The binder covered a patch on an aminopeptidase P family N-terminal domain-containing protein from Mammaliicoccus. One side of this surface was a helix displaying aromatic, leucine and asparagine side chains. Beside it lay a pair of threonines and loops bearing leucines, a histidine and an arginine.

Target sequence: MILLNNRLKSVLCSNSLDYLLVTDFLNMYYLTGYQGRLGFCLISRLGKVYLCVPKHLKTQALRSDLNNYEYEVITYSTTAALFNDTNIISKGSILGFENNLPFYLFNLLKNISHIQLKNVSALMKGLRSIKSNDVIQ

The starting design was a 69-residue minibinder: GMAELRRLVRRLRRLSRTRKRLTKLAMRLQKSGNPSAKKIIAKLYEGVEISLIREEQTRVDIRAVIAAQ

Computed backbone of the complex, before any changes:
């Protein structure tokens, strides 16, 4: 966990990101073991992983049978409410997103004036190779 | 039972059709470039998200009915 958090922190720094939004199912599963069909992961500049889900999916999000890394669960009523909360996403934040970000979500995020969106597709491909490095240690 | 399962599946299909219609309307309004439609477009995408949340809740309900058999 500590090694992954440090690598995530470094990757966000190298790409000038305050947050990384992970919406690809395989990447979410890699990070958390989450198998639900709705939600996303948010990775902070400090390398901390948050699994964000609608309230009714909280129990599924808290399952840890395939959890490779520690994460915290956040529930939301709507995505707009979550991203407009400046206690969660500070003003002026650069939010990286993957190439397959759902279109409805992109359009909701575009309307949130205090964040800047940056396409950083392929970032998570490199992160998935972290498992090989953990074995070498 | 089977009757409840069929009702839930029909509900899921109706929600999916509504979500797709809302998405198409929002996209059409965006392409039109009408600045007066900005608030309506935002409401349509909020509706899309609400439908997605309800669709997933319906899928959870379907799984619960199957598990109770």
């Amino acid at each position: 966990m500590i090694l992954l958090n440090n690598r995530l922190k470094s990757v966000l720094c190298s790409n000038s990101l305050d947050y990384l939004l992970v919406t690809d199912f395989l990447n979410m599963y890699y990070l958390t073991g989450y198998q639900g069909r709705l939600g996303f992961c948010l990775i902070s500049r400090l390398g901390k992983v948050y699994l964000c889900v609608p309230k009714h999916l909280k129990t599924q999000a808290l399952r840890s049978d395939l959890n490779n890394y520690e994460y915290e669960v956040i529930t939301y009523s709507t995505t707009a409410a979550l991203f407009n909360d400046t206690n969660i996403i500070s003003k002026g934040s650069i939010l990286g997103f993957e190439n397959n970000l759902p279109f409805y979500l992109f359009n909701l995020l575009k309307n949130i004036s205090h964040i800047q969106l940056k396409n950083v597709s392929a970032l998570m491909k490199g992160l998935r190779s972290i498992k090989s490095n953990d074995v070498i240690q | 039972g089977m009757a409840e399962l069929r009702r839930l599946v029909r509900r899921l299909r109706r929600l999916s059709r509504t979500r797709k219609r809302l998405t198409k309307l929002a996209m059409r309004l965006q392409k039109s470039g009408n600045p007066s439609a900005k608030k309506i477009i935002a409401k349509l995408y909020e509706g899309v998200e609400i439908s997605l949340i309800r669709e997933e809740q319906t899928r959870v309900d379907i799984r619960a009915v199957i598990a109770a058999q």

Its second helix made most of the contacts, running from the target's Phe103 and Tyr104, past Thr79, to the loops around Leu38 and His56. The first helix added Met27 against the target's Phe103 and a hydrogen bond from Gln30 to the target's Asn107. All structures here came from a model, and all effects on binding were computed from them, not measured.

## Trial 1: Ala42 and Tyr45

With asparagine in place of Ala42 and tryptophan in place of Tyr45, predicted binding was improved. Ala42 had only grazed the target's Asn111, whereas asparagine hydrogen-bonded to it. Tryptophan lay against the same target residues as tyrosine had (Phe103, Tyr104, Asn107 and Leu108), perhaps covering them more fully with its larger ring system. Either change could have supplied the gain, and both were carried forward.

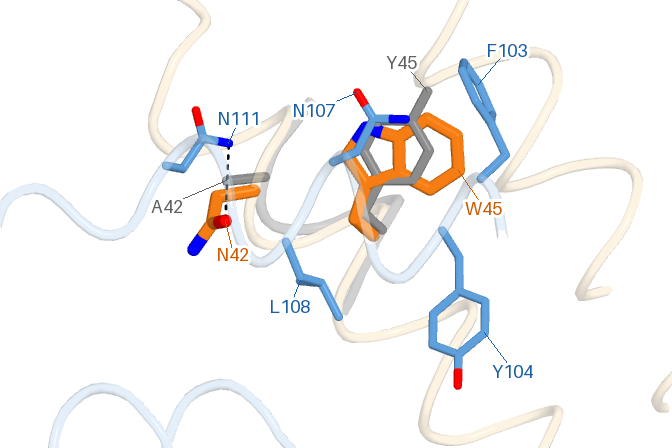
Trp45 and Asn42 near the target's Phe103, Tyr104 and Asn111, with old side chains gray, new ones orange and target residues blue. In every panel, a dashed line is a polar contact in that particular model; the text follows the consensus of the predictions, so the two can differ.

## Trial 2: Gln30 and Glu56

Serine in place of Gln30, together with valine in place of Glu56, left predicted binding about unchanged. The shorter serine lost the hydrogen bond to the target's Asn107. Valine traded the target's Arg37 for Leu38 and His56 while keeping Leu57. The effects may have been small or may have cancelled, and neither replacement was kept.

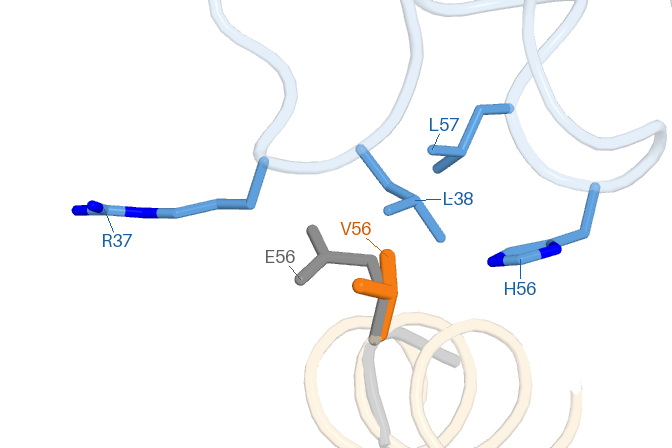
Valine in place of Glu56, with the target's Arg37, Leu38, His56 and Leu57.

## Trial 3: Trp45 and Glu56

Tyrosine in place of both Trp45 and Glu56 was predicted to weaken binding. Tyr45 kept tryptophan's partners, and Tyr56 added the target's Leu38 to Arg37 and Leu57. However, the binder's Leu52 came off Leu38, and its Glu49 and Gln57 lost packing too. A smaller ring at 45 or crowding at 56 could have been responsible.

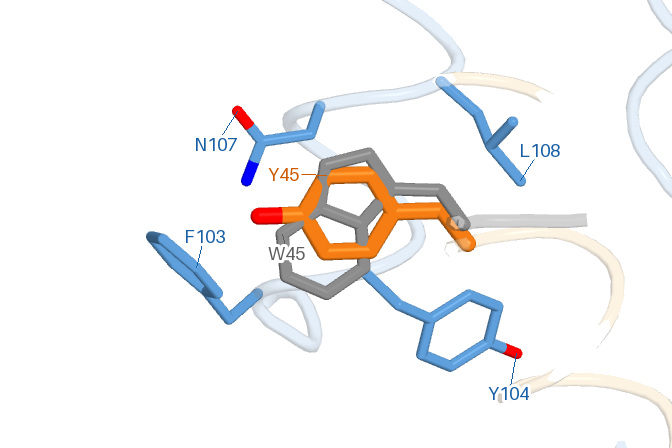
Tyrosine in place of Trp45, with the target's Phe103, Tyr104, Asn107 and Leu108.

## Trial 4: Trp45 and Glu49

A large predicted loss followed from tyrosine in place of Trp45 and phenylalanine in place of Glu49. The model could no longer place the binder reliably. Glu49 had hydrogen-bonded to both the side chain and the backbone of the target's Thr79, which a phenyl ring cannot do, though the paired change left its share of the loss uncertain.

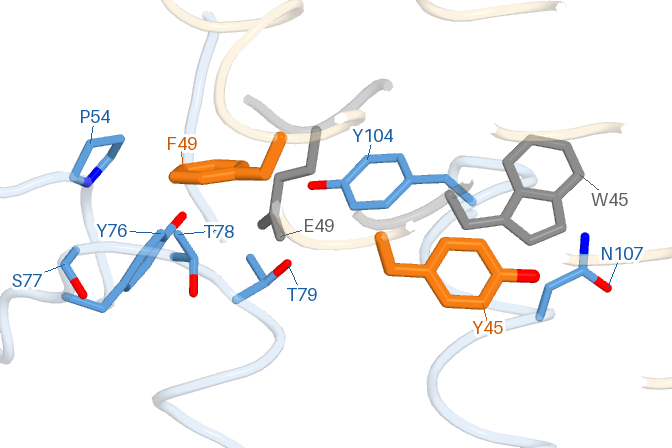
Phe49 and Tyr45 with target residues including Thr78, Thr79 and Tyr104.

## Trial 5: Glu49

Serine in place of Glu49 made the design far less likely to bind, by the model, and no dependable bound arrangement emerged. This time the loss belonged to one position. Serine is polar, but it is uncharged and probably too short to reproduce glutamate's hydrogen bonds to the target's Thr79 or its packing against Thr78, Tyr104 and Leu108.

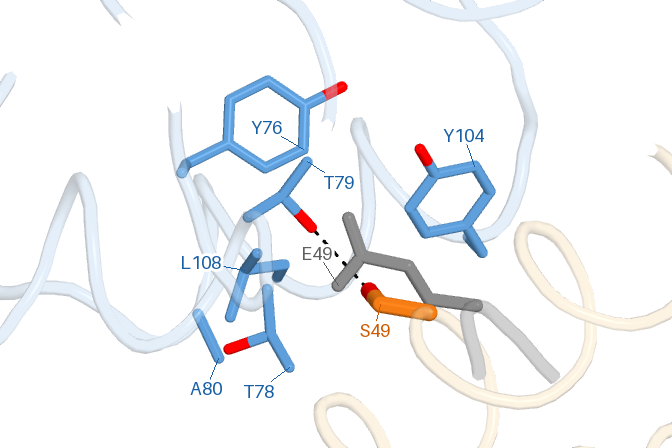
Serine in place of Glu49, with the target's Thr78, Thr79, Tyr104 and Leu108.

## Trial 6: Trp45 and Glu49

Glycine in place of Trp45 and lysine in place of Glu49 were predicted to be severely damaging, leaving the binder's position unresolved. Glycine removed the ring that had covered the target's helix, and it also tends to destabilize helices. Lysine had length, but its amine could not accept hydrogen bonds from the target's Thr79. Either might have been enough.

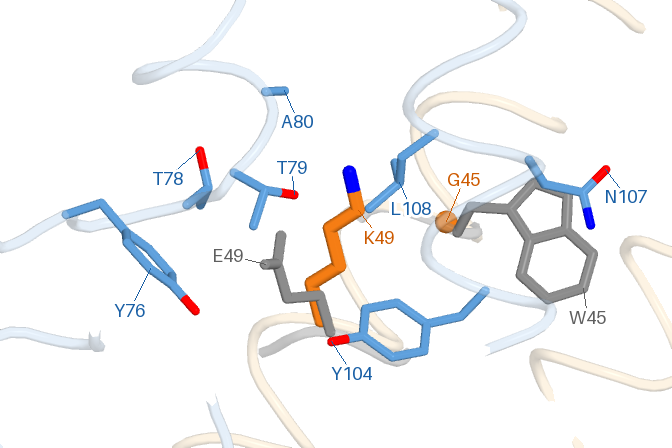
Lys49 and Gly45, laid onto the earlier design's pose, with the target's Thr79, Tyr104 and Leu108.

## Trial 7: Gln57

Tyrosine in place of Gln57 was predicted to be tolerated, with no clear gain. Like glutamine, it rested against the target's His56, while the binder's Leu52 lost the target's Leu38 and its Glu56 lost Arg37. The ring found no new partner, and the best design so far kept its glutamine.

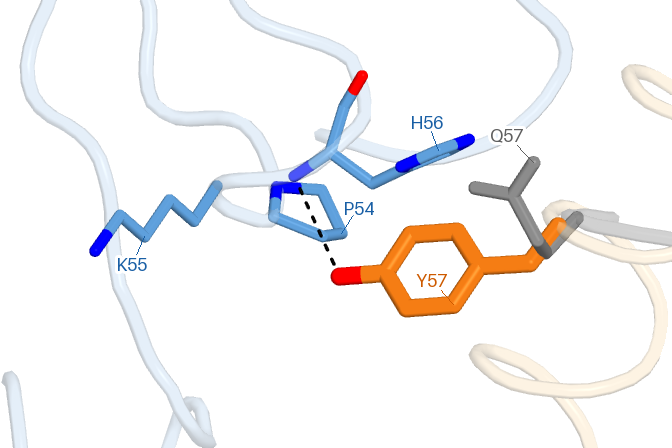
Tyrosine in place of Gln57, with the target's Pro54, Lys55 and His56.

## Trial 8: Trp45 and Glu46

Predicted binding was reduced with tyrosine in place of both Trp45 and Glu46. Position 46 remained peripheral, brushing the target's Thr78 as well as Leu108, and Tyr45 had the same neighbours as tryptophan. The contacts explained little. Still, trial 3 had also lost ground with Tyr45, which suggested a preference for the larger ring without isolating it.

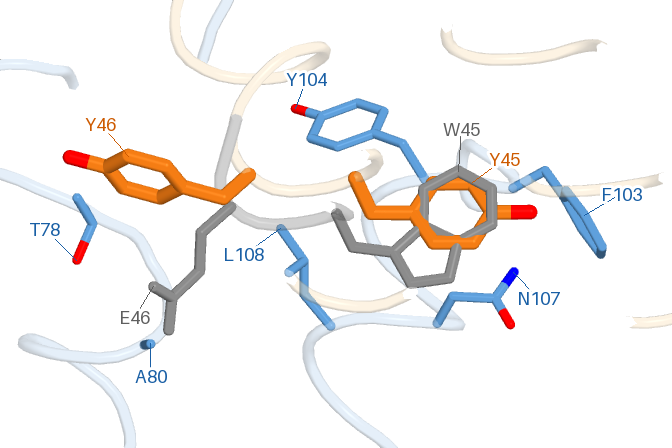
Tyr45 and Tyr46 with the target's Thr78, Phe103, Tyr104 and Leu108.

## Trial 9: Asn42 and Ile53

Lysine in place of Asn42, with valine in place of Ile53, was predicted to weaken binding sharply. The model found no convincing complex. Asn42 had hydrogen-bonded to the target's Asn111, and Ile53 had sat against its Leu38 and Pro54. Lysine may have fitted the first site poorly, or valine, one carbon smaller, may have left a gap at the second.

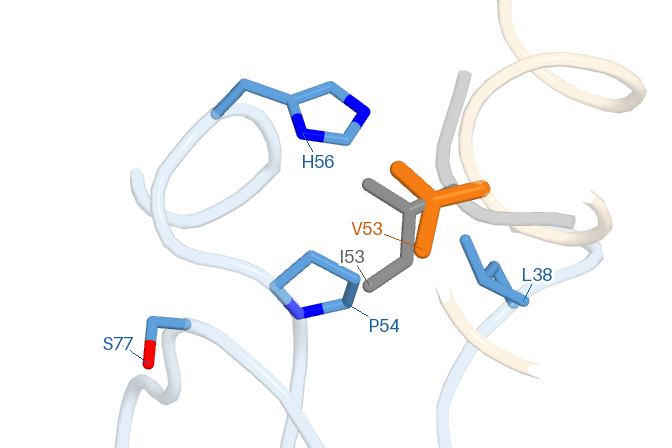
Valine in place of Ile53, with the target's Leu38, Pro54, His56 and Ser77.

## Trial 10: Gln57

Threonine in place of Gln57 was predicted to be advantageous. It kept the contact with the target's His56 and also reached Leu57, while the binder's Val60 settled against the target's Gln60. A compact, branched side chain may have let this part of the helix sit closer than glutamine or tyrosine did. Thr57 joined Asn42 and Trp45 in the best design so far.

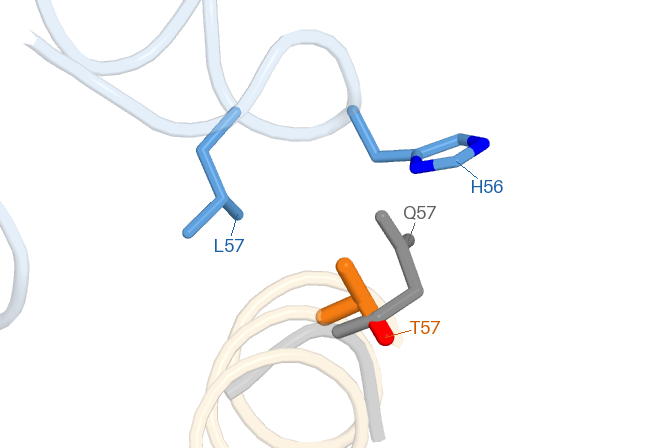
Threonine in place of Gln57, with the target's His56 and Leu57.

## Trial 11: Leu52

With lysine in place of Leu52, predicted binding was greatly reduced. Leucine had bridged the target's Leu38 and Tyr104, but lysine held only Tyr104. Farther along, the binder lost contact with the target's Leu57 and Gln60, and extra packing against Asn111 did not compensate. A charge was probably unwelcome between these largely nonpolar side chains.

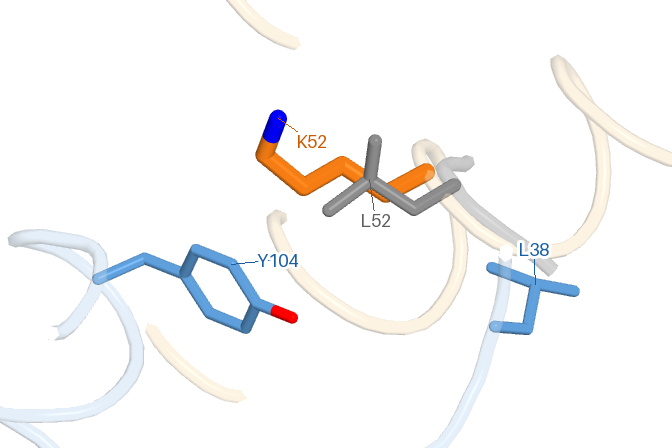
Lysine in place of Leu52, with the target's Leu38 and Tyr104.

## Trial 12: Glu46 and Leu52

Arginine in place of Glu46 and phenylalanine in place of Leu52 brought a large predicted loss, with no trustworthy placement of the binder. Phenylalanine was hydrophobic, but may have been too bulky for the space between the target's Leu38 and Tyr104. Glu46 had only skimmed the target's Leu108, although reversing its charge could also have mattered.

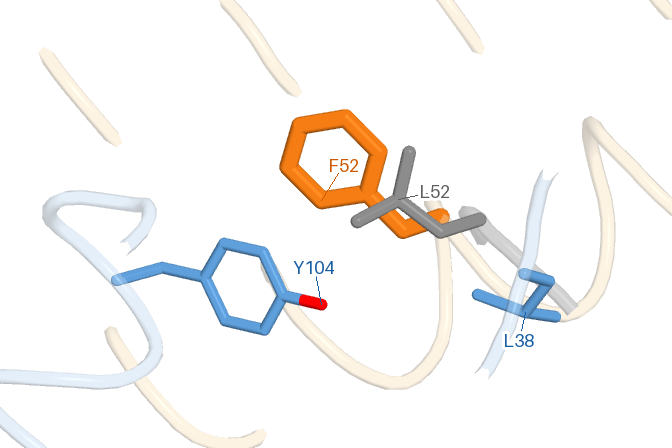
Phenylalanine in place of Leu52, with the target's Leu38 and Tyr104.

## Trial 13: Gln30

Predicted binding was essentially unchanged by tyrosine in place of Gln30. The ring leaned on the target's Phe103, and the binder's Asn42 took over hydrogen bonding to Asn107. Meanwhile, the binder's Trp45 and Glu49 slipped off the target's Leu108, and its Val48 left Tyr104. The exchanges seemed to balance, and Gln30 stayed.

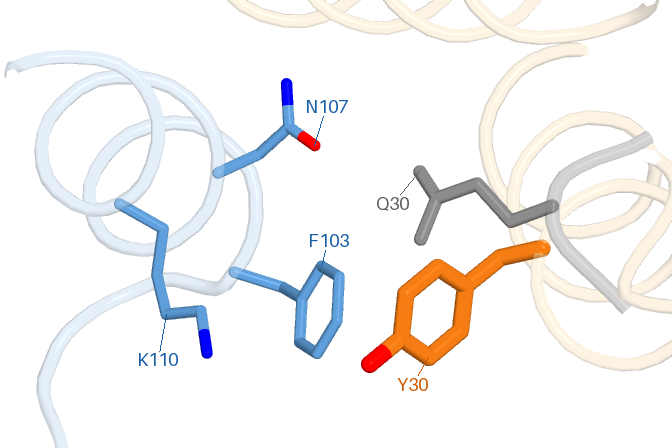
Tyrosine in place of Gln30, with the target's Phe103, Asn107 and Lys110.

## Trial 14: Lys38 and Val60

Valine in place of Lys38 and alanine in place of Val60 made binding much less likely, by the model, which settled on no reliable complex. The binder's Lys38 had scarcely met the target's Asn111, and its Val60 had touched only the target's Gln60. Such modest contacts did not explain so large a loss.

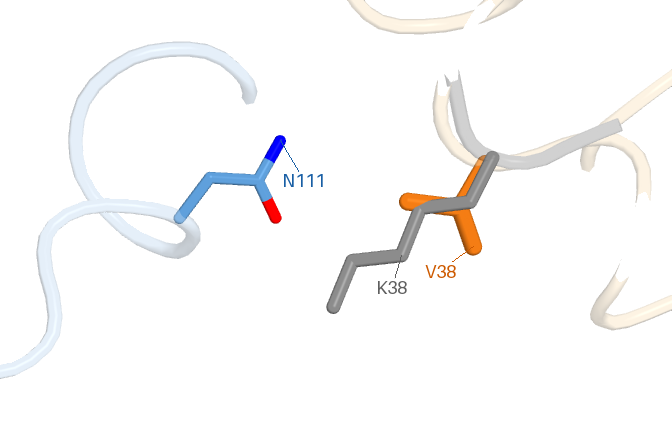
Valine in place of Lys38, laid onto the earlier design's pose, with the target's Asn111.

## Trial 15: Glu46 and Glu56

Glycine in place of Glu46 and aspartate in place of Glu56 were predicted to be tolerated, and were not kept. Position 46 stayed at the margin near the target's Leu108. The shorter acid at 56 retained the target's Leu38, gave up Arg37 and Leu57, and hydrogen-bonded to His56. Packing lost at the binder's Leu52, Thr57 and Val60 may have offset that bond.

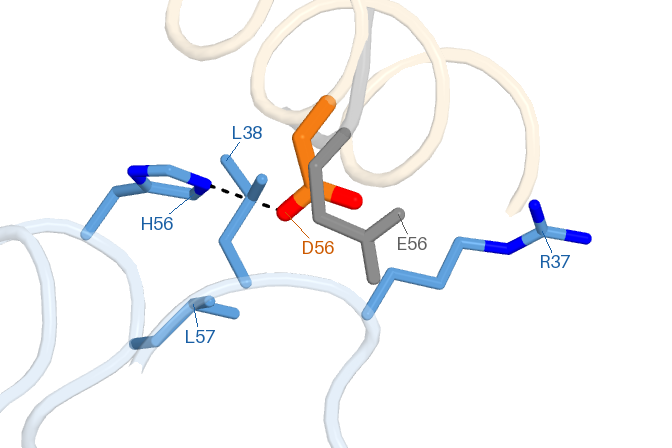
Aspartate in place of Glu56, with the target's Arg37, Leu38, His56 and Leu57.

## Trial 16: Arg6 and Arg59

Glutamate in place of Arg6, paired with leucine in place of Arg59, was predicted to be damaging. Neither arginine had a steady target contact in the best design so far. Glu6 made none either, and Leu59 just brushed the target's Arg37. The binder's Thr57 and Val60 lost the target's Leu57 and Gln60, but that had also happened without penalty in trial 15, so the cause was unclear.

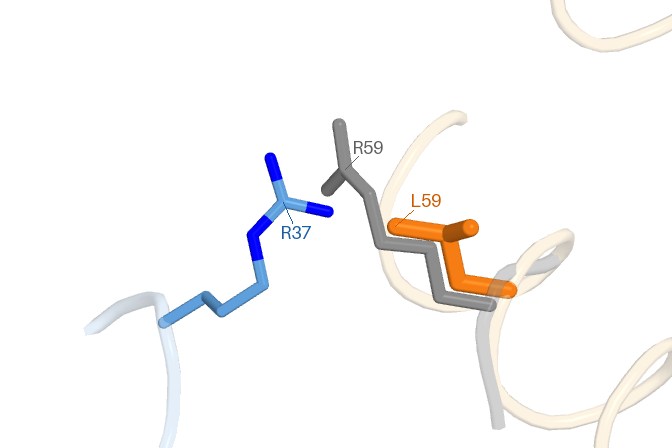
Leucine in place of Arg59, with the target's Arg37.

## Trial 17: Glu46 and Glu56

Methionine in place of Glu46 and alanine in place of Glu56 left predicted binding about level. Methionine made firmer contact with the target's Leu108, and alanine still met Leu38 and Leu57, though not Arg37. The binder's Thr57 and Val60 again lost packing. Neither acid appeared essential, but the pair was not adopted.

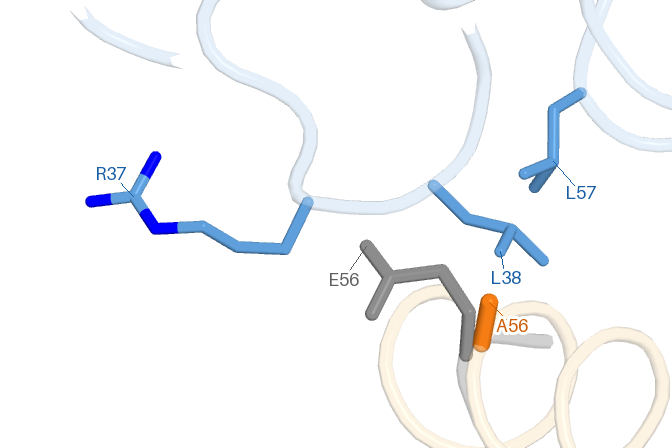
Alanine in place of Glu56, with the target's Arg37, Leu38 and Leu57.

## Trial 18: Gln30 and Glu49

Tryptophan in place of Gln30 and aspartate in place of Glu49 gave a predicted loss. Tryptophan gave up the hydrogen bond to the target's Asn107 and only grazed Lys110. Aspartate preserved the bonds to the target's Thr79 and added one to the backbone of Ala80. Unlike the other replacements at 49, it left a defined interface, suggesting that the carboxylate mattered. The loss could have come from its shorter reach or from the tryptophan.

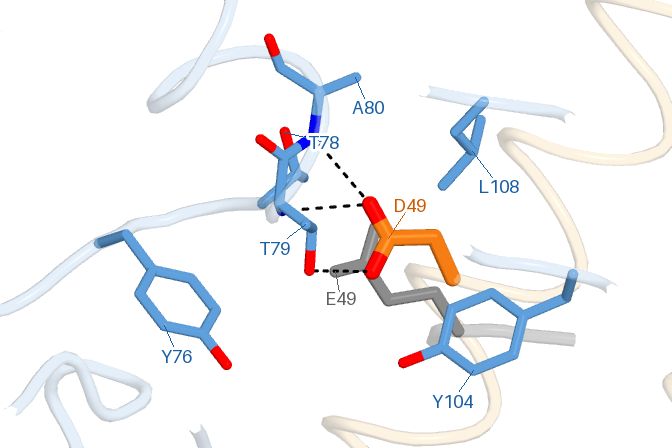
Aspartate in place of Glu49, with the target's Thr79, Ala80, Tyr104 and Leu108.

## Trial 19: Leu52 and Glu56

Isoleucine in place of Leu52 and serine in place of Glu56 were predicted to strengthen binding, and both were kept. Isoleucine still bridged the target's Leu38 and Tyr104, with a differently branched shape. Serine exchanged packing against the target's Arg37, Leu38 and Leu57 for a hydrogen bond to His56, and the binder's Ile53, Thr57 and Val60 each shed some packing. Aspartate had also bonded to His56 without a net gain, so the benefit may have come from serine's small size, isoleucine's fit or both.

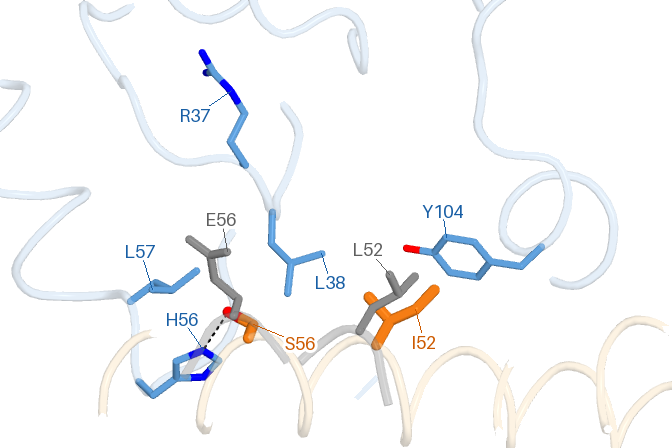
Ser56 and Ile52 with the target's Arg37, Leu38, His56, Leu57 and Tyr104.

## The overall best design

The design from trial 19 was the best overall: GMAELRRLVRRLRRLSRTRKRLTKLAMRLQKSGNPSAKKIINKLWEGVEISIIRESTTRVDIRAVIAAQ

It differed from the start at Asn42, Trp45, Ile52, Ser56 and Thr57. Its predicted binding was greatly improved, and the model was confident in its interface.

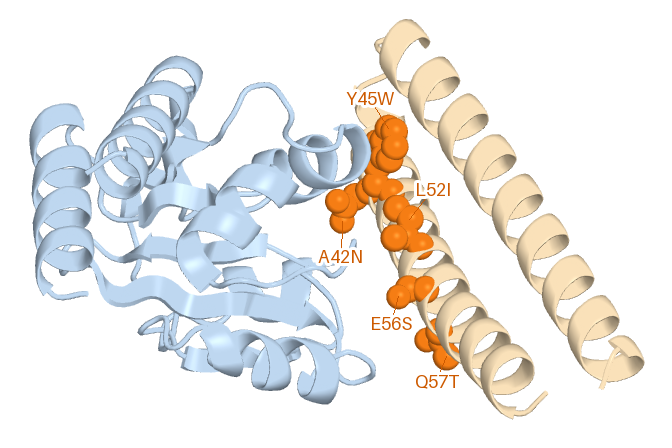
The whole final complex, with the target pale blue, the binder pale orange and side chains that differ from the start as orange spheres.

## What the predictions favored

The predictions favored an interface carried by the binder's second helix. Position 49 wanted a carboxylate to hydrogen-bond with the target's Thr79, with glutamate the best-supported choice. Position 45 suited a large aromatic, apparently tryptophan, across the target's Phe103, Tyr104, Asn107 and Leu108. Position 52 called for a branched hydrocarbon, leucine or isoleucine, between the target's Leu38 and Tyr104. The binder's Met27, Val48 and Ile53 supplied further nonpolar packing, though none was tested alone.

Around this core, the best design used compact polar residues: asparagine at 42 facing the target's Asn111, and serine at 56 and threonine at 57 near its His56. Of these, only threonine's predicted benefit was isolated. Binder positions 30, 46 and 56 accepted several kinds of side chain.

The clearest things to avoid, by the model, were removing the acid at 49 and putting lysine at 52. Phenylalanine at 52, a smaller residue at 45 or 53, lysine at 42, and the replacements at 38 and 60 or 6 and 59 also deserved caution, although their predicted losses all came in pairs.